# Reading a Minibinder's Interface with an HhH-GPD Domain Protein

A phenylalanine on one of the target's helices was the landmark of this site. A tryptophan lay nearby, and just before the phenylalanine in the chain came an arginine, a histidine and an aspartate. Our target was an HhH-GPD domain-containing protein, and its partner was a helical minibinder of 85 residues.

The target's sequence: MSANKKITASDLGLHLTLAQPSEASSEYFKWFLACLLFGKPVQQEVAKRAYFELIHDNITSPEAVLDAGWDKLVEMLDRGHYVRHDFSTATKLLDVSTGIKEEYGSFGQLVEGAGSREELEKRLQSFRGVGPKTVEIFLRDMEPVLGI

The starting binder: SLKELRKKLTPADQAVFDKKQAPVQAELKKLAQPVMDLEDAIDEIPDVGSPRYLRLEALADAHRQAFYAVRDPEFAKLEAWQRAQ

A model of the two together, with the target as the first chain:
């Protein structure tokens, strides 16, 4: 609850190192989704609340993001009081999810197919609106999972 | 949500709904653009809380209010129409 505490995947109830192969793509995507929200200059509790609004509505894959659509994504972000960046974040979620689906098929394939930390960084930052802060947060918890 | 209620409509009623929704969607797209433009501009300001940062945030908030002032009543009318079918 401290504003200075680094958020981790475990804080959000994610167990990235324990994910079974059938769950890996969804678990990694949930962590990536969280990192997108924490990559903006918002209070951690606001970003965390917005994350759980999305998860509670089963927005746990690129396909689920696309099926929800822009209006519903904005609504869910607003329920978490993630209101200063809700419009552009909803657009970013759709754009990134389109790119993941079209270029890699799944988020698990994007992550596990990278082969190195540097390639994974390159793949993630290739999406418009995915900046160094988001990737830094993501890799901090993914490195033990991937051995990178 | 309008999307979930639409799925419960017959194909004929879905077509009527889509025709009713189209001008609302077009207007909301126009109203959303300045919000997203301002959010992008705000993201480029390194000094969070500076006078410029706060002025752009206030302007973005005003545009959001204009967006919701149209969205909320129009969505309420569309939803009421869907539920009456």
């Amino acid at each position: 609850m401290s504003a200075n505490k680094k958020i981790t995947a475990s804080d959000l109830g994610l167990h990235l190192t324990l994910a079974q192969p059938s769950e890996a793509s969804s678990e990694y995507f949930k962590w990536f989704l969280a990192c997108l929200l924490f990559g903006k200059p918002v209070q951690q509790e606001v970003a965390k609340r917005a994350y759980f609004e999305l998860i509670h509505d089963n927005i746990t894959s690129p396909e689920a993001v696309l099926d929800a659509g822009w209006d519903k994504l904005v609504e869910m972000l607003d329920r978490g009081h993630y209101v200063r960046h809700d419009f552009s974040t909803a657009t970013k979620l759709l754009d990134v999810s389109t790119g993941i689906k079209e270029e890699y098929g799944s988020f698990g394939q994007l992550v596990e197919g990278a082969g190195s930390r540097e390639e994974l960084e390159k793949r993630l930052q290739s999406f418009r609106g995915v900046g160094p802060k988001t990737v830094e947060i993501f890799l901090r918890d993914m490195e033990p999972v991937l051995g990178i | 949500s309008l999307k979930e209620l639409r799925k419960k409509l017959t194909p004929a009623d879905q077509a009527v709904f889509d025709k009713k929704q189209a001008p609302v969607q077009a207007e909301l797209k126009k109203l959303a653009q300045p919000v997203m433009d301002l959010e992008d501009a705000i993201d480029e300001i390194p000094d969070v809380g500076s006078p410029r940062y706060l002025r752009l945030e206030a302007l973005a908030d005003a545009h959001r209010q204009a967006f919701y002032a149209v969205r909320d009543p129009e969505f309420a009318k569309l939803e009421a129409w869907q539920r009456a079918q």

Every structure and binding outcome I describe was predicted by computer, and none was measured. Each variant was compared with the baseline, meaning the best design up to that point.

## The helices around the target's Phe87

Let's begin on the binder's second helix. Tryptophan in place of Met36 weakened predicted binding. The methionine had rested against the target's Phe87 and Ser88, whereas the variant could not be placed reliably on the target. Perhaps the rigid double ring was too bulky for a space that suited a flexible chain.

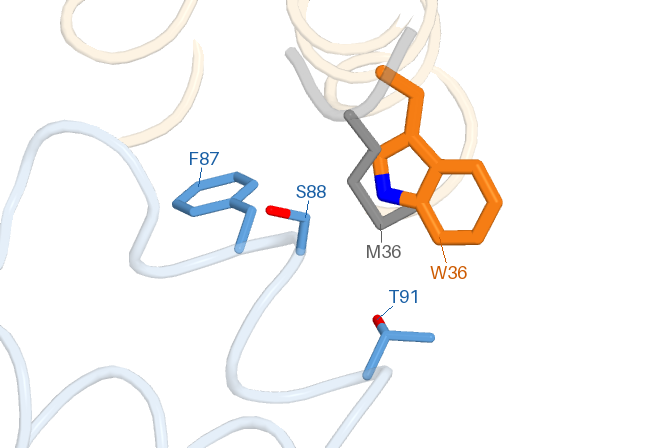
Tryptophan in place of Met36, with the old side chain gray, the new one orange, and target Phe87, Ser88 and Thr91 blue. The close-ups each come from a single predicted structure, whose polar contacts are dashed; some don't hold up in repeat predictions, and the text doesn't count them.

With aspartate in place of Arg64, on the binder's third helix, predicted affinity fell below the baseline. Arginine had formed a salt bridge with the target's Asp86 and hydrogen bonds to its backbone at Val83 and Arg84. No dependable complex emerged for the variant, but an acid facing another acid plausibly turned attraction into repulsion.

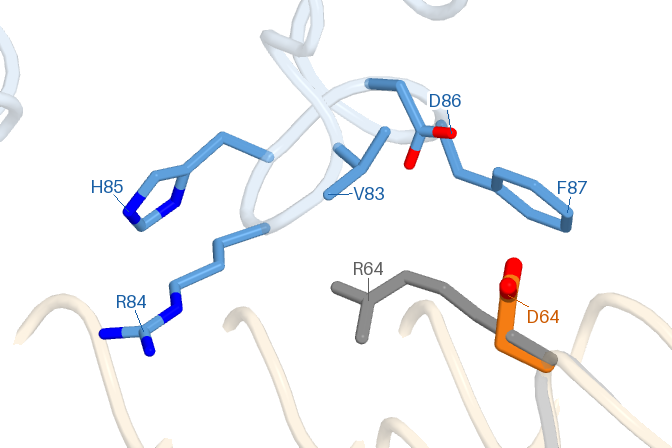
Aspartate in place of Arg64, beside target Val83 through Phe87.

The next mutation was serine in place of Tyr68, and the modelled hold was about the same. From the third helix, tyrosine had hydrogen-bonded to the target's Asp78 and Asp86 and leaned on its Phe87. Serine made no lasting contact. Those interactions were apparently dispensable, though the binder's Ser1 also picked up the target's Lys72.

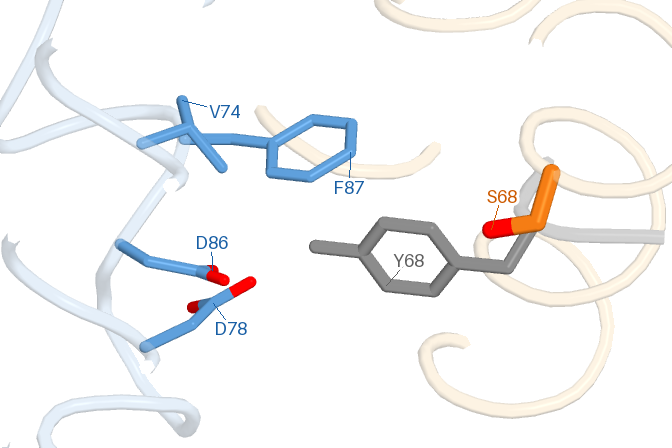
Serine in place of Tyr68, with target Val74, Asp78, Asp86 and Phe87.

The complex with glutamine in place of Phe75 was predicted to be looser than the baseline. This ring, farther along the third helix, had lain against the target's Asp71. The variant's placement was too uncertain for its contacts to explain the loss, and the starting design remained our baseline.

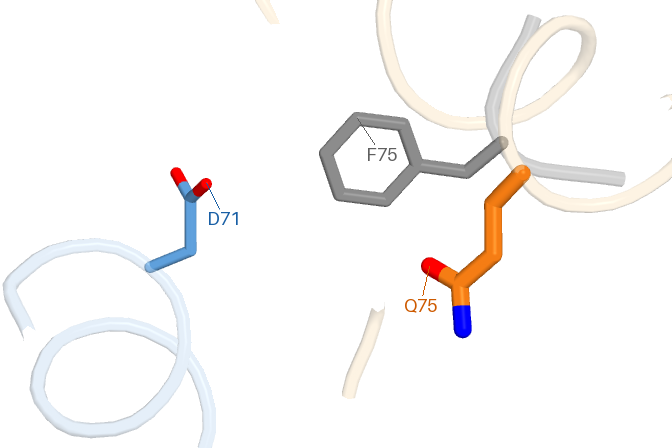
Glutamine in place of Phe75, near target Asp71.

## The second helix's polar face

Given glutamine in place of Glu39, binding was expected to improve greatly. Glutamate had hydrogen-bonded to the target's Ser88, but its negative charge sat close to the target's Asp86. Glutamine bonded to both side chains, and to the target's backbone at Arg84, Phe87 and Ser88. An amide has a similar reach, carries no charge and can donate hydrogen bonds, so it probably turned a repelling neighbour into a partner. This variant became the baseline.

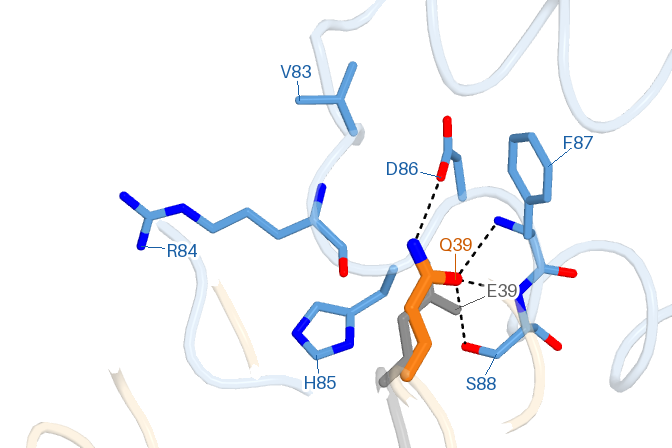
Glutamine in place of Glu39, alongside target Val83 through Ser88.

One helical turn along, alanine in place of Asp43 greatly strengthened predicted binding. Aspartate had touched the target's Lys40, hydrogen-bonded to its His85 and formed a salt bridge with its Lys92. Alanine only grazed the first two. Meanwhile, the binder's Asp40 gained a hydrogen bond to the target's Ser88, while Gln39 on the binder traded that partner for the backbone of target Val83. Relief of crowded negative charge may have helped, as may alanine's liking for helices. This mutation was also carried forward.

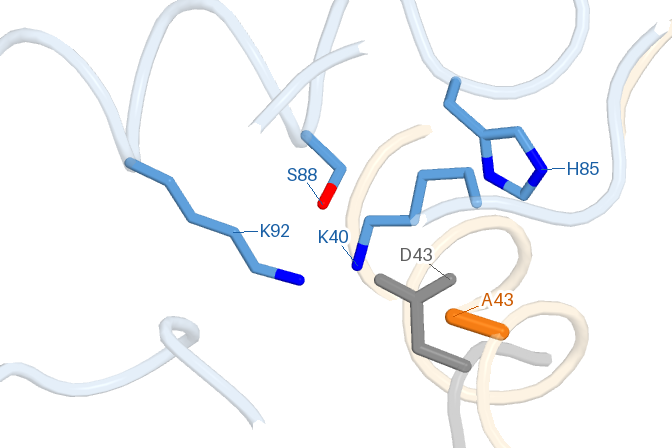
Alanine in place of Asp43, with target Lys40, His85, Ser88 and Lys92.

With glutamate back in place of Gln39, computed affinity dropped far below the baseline. The hydrogen bond to the target's Asp86 gave way to a meeting of like charges, and the binder's Asp40 lost its links to the target's Ser88 and Lys92. Glutamate still packed and made other hydrogen bonds, which pointed to charge as the likely problem. Glutamine stayed.

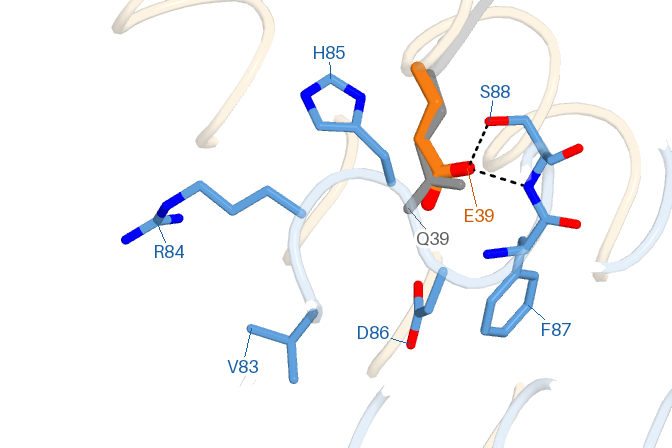
Glutamate in place of Gln39, facing target Val83 through Ser88.

## The aromatic patch and its surroundings

Next came valine in place of Phe75, and the predicted hold was neither tighter nor looser. Valine gave up the ring's contact with the target's Asp71, while the binder's first helix gained contacts with the target's Asp67 and Lys72. Set beside glutamine, this suggested that nonpolar character mattered more than the ring, although the two were tried on different baselines. Phenylalanine was kept.

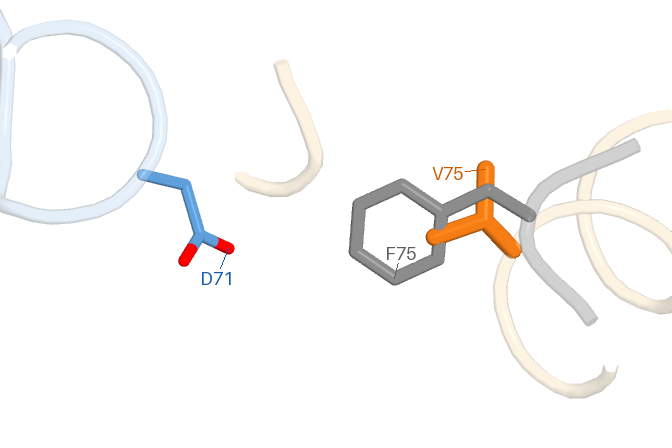
Valine in place of Phe75, near target Asp71.

The complex bearing threonine in place of Ala32 was modelled as much like the baseline in strength. From the second helix, both side chains sat against the target's Trp70 and Phe87. There seemed to be room for a small branched residue, but its hydroxyl found no new partner on the target, and alanine remained.

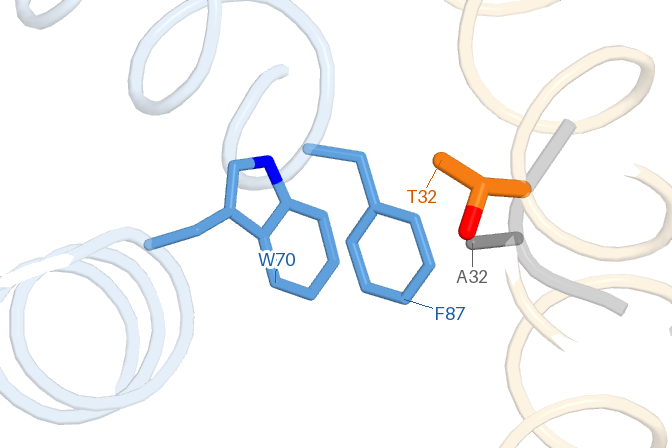
Threonine in place of Ala32, with target Trp70 and Phe87.

Given tyrosine in place of Met36, binding was expected to suffer. Methionine by now touched the target's Phe87, Ser88 and Thr91. Tyrosine kept the latter two but lost the phenylalanine, and the binder's Asp40 lost its hydrogen bond to the serine. As with tryptophan, a bulky ring seemed a poor fit.

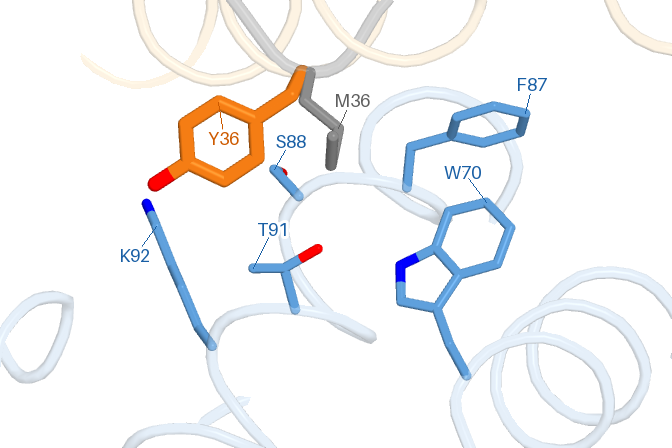
Tyrosine in place of Met36, among target Trp70, Phe87, Ser88, Thr91 and Lys92.

On the third helix, leucine in place of Phe67 weakened modelled binding. Phenylalanine had spanned the target's Trp70 and Phe87, while leucine reached only the latter. Among other shifts, the binder's Arg64 lost a salt bridge to the target's Asp78. Being hydrophobic was apparently not enough here, and the baseline stood.

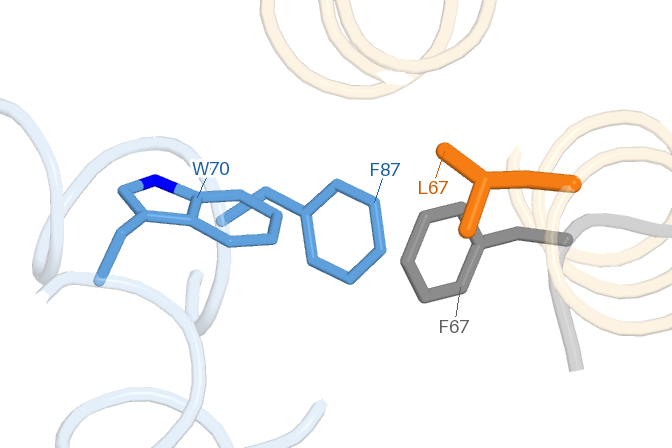
Leucine in place of Phe67, opposite target Trp70 and Phe87.

With lysine in place of Arg64, predicted affinity improved over the baseline, and the mutation was kept. Arginine had paired with the target's Asp78 and Asp86. Lysine paired only with the latter, stayed against the target's Phe87 and hydrogen-bonded to its backbone at Val83. The binder's Tyr68 also lost its bond to target Asp78. Recalling the aspartate variant, we could infer a preference for positive charge, but the contacts did not clearly explain lysine's advantage.

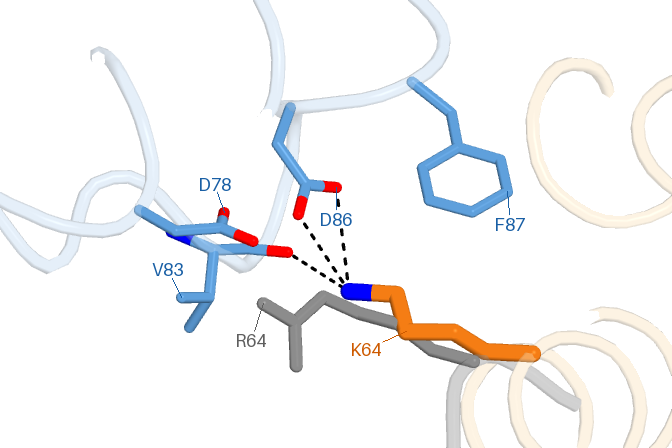
Lysine in place of Arg64, with target Asp78, Val83, Asp86 and Phe87.

Then came histidine in place of Phe67, with little effect on the computed hold. Like phenylalanine, and unlike leucine, it touched both Trp70 and Phe87 on the target. A flat ring reaching both partners seemed to be what counted, even when it was more polar. The baseline did not change.

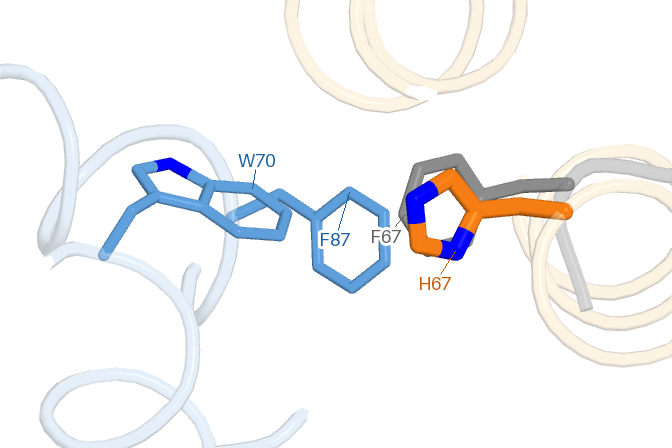
Histidine in place of Phe67, opposite target Trp70 and Phe87.

## The flanks at the target's Arg84 and Thr91

The complex with phenylalanine in place of Tyr53 was predicted to be about as tight as the baseline. This third-helix tyrosine had only brushed the target's Arg84, a loop residue. Phenylalanine settled against it, as did the binder's Ile42, but the binder's Glu57 lost its packing there. The exchange may have evened out, and tyrosine stayed.

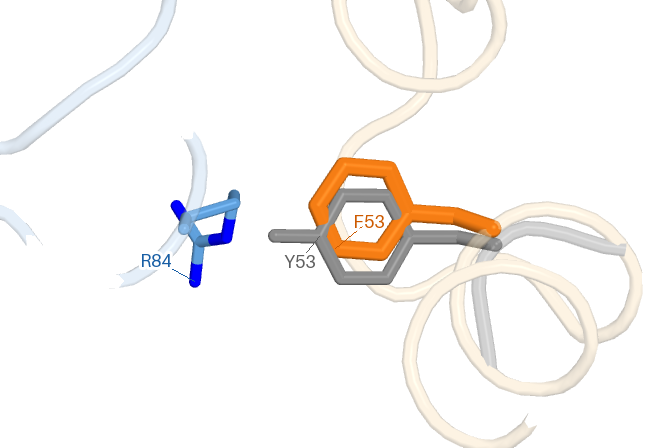
Phenylalanine in place of Tyr53, beside target Arg84.

With glutamine in place of Glu57, one turn along, modelled affinity stayed near the baseline. Glutamine still lay against the target's Arg84 but gave up the salt bridge. That charge pair apparently contributed little, as often happens where water competes for both partners. The mutation was not adopted.

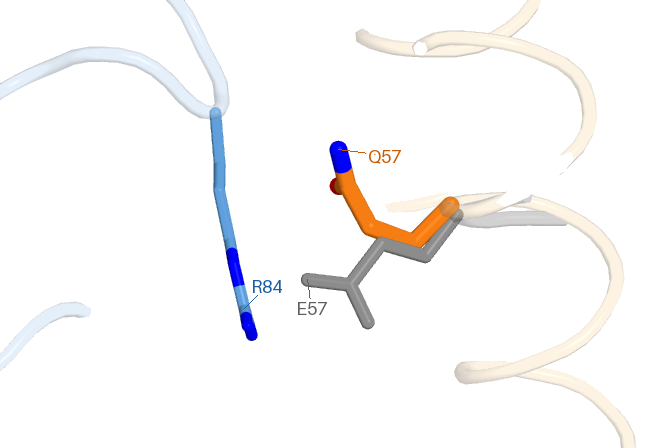
Glutamine in place of Glu57, beside target Arg84.

Glutamate in place of Met36 left predicted binding essentially unchanged. It preserved methionine's contacts with the target's Phe87, Ser88 and Thr91, and added a hydrogen bond to that threonine. Taken with the two aromatic variants, this suggested that a slender, flexible shape mattered more than polarity. Methionine remained.

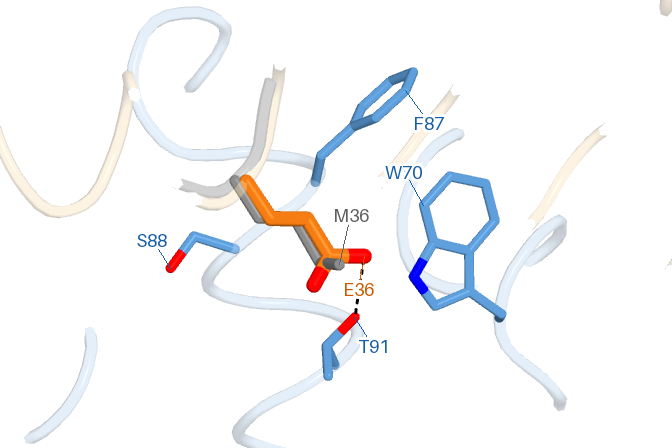
Glutamate in place of Met36, among target Trp70, Phe87, Ser88 and Thr91.

With glutamate in place of Val48, in a binder loop, computed affinity held at about the baseline. Valine had no persistent contact with the target, whereas glutamate formed a salt bridge to its Arg84. Adding a charge pair to this arginine seemed to matter as little as removing one, and valine stayed.

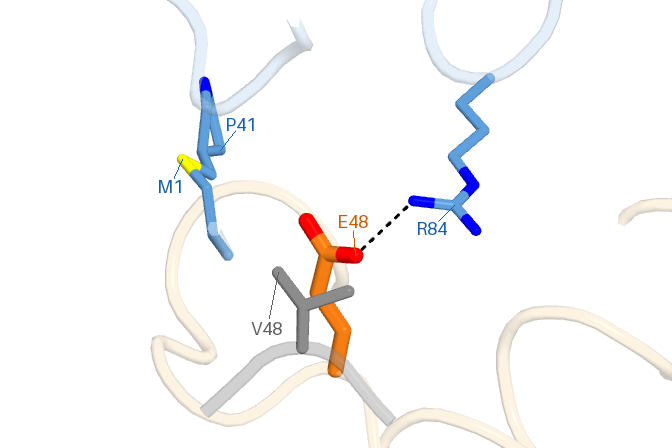
Glutamate in place of Val48, with target Met1, Pro41 and Arg84.

## The interface as a whole

The best design carried glutamine in place of Glu39, alanine in place of Asp43 and lysine in place of Arg64. It was predicted to bind far better than the start, and its interface was modelled with confidence.

Its sequence: SLKELRKKLTPADQAVFDKKQAPVQAELKKLAQPVMDLQDAIAEIPDVGSPRYLRLEALADAHKQAFYAVRDPEFAKLEAWQRAQ

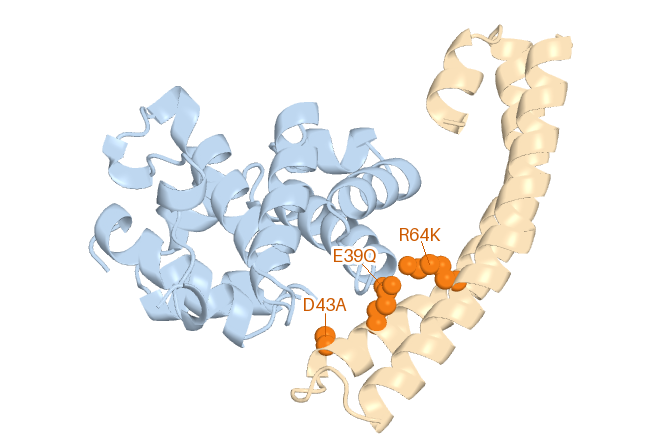
The whole final complex, with the target pale blue, the binder pale orange and the side chains that differ from the start as orange spheres.

So what did this target want? Around its Asp86, the predictions favored a neutral hydrogen-bond donor, glutamine, at binder position 39, and a positive charge at 64, with lysine ahead of arginine. At binder position 43 they strongly preferred alanine to aspartate, leaving the binder's Asp40 to engage the target's Ser88 and Lys92.

Against the target's aromatic patch, they favored a flat ring at binder position 67 and a flexible, unbranched chain at 36, while either alanine or threonine served at 32. A nonpolar residue seemed safer at binder position 75. The binder's Tyr68 and the salt bridges to the target's Arg84 counted for little.

The predictions argued against bulky rings at binder position 36, leucine at 67 and glutamine at 75. Above all, they disfavored a negative charge at 39 or 64, where the binder faced the target's Asp86.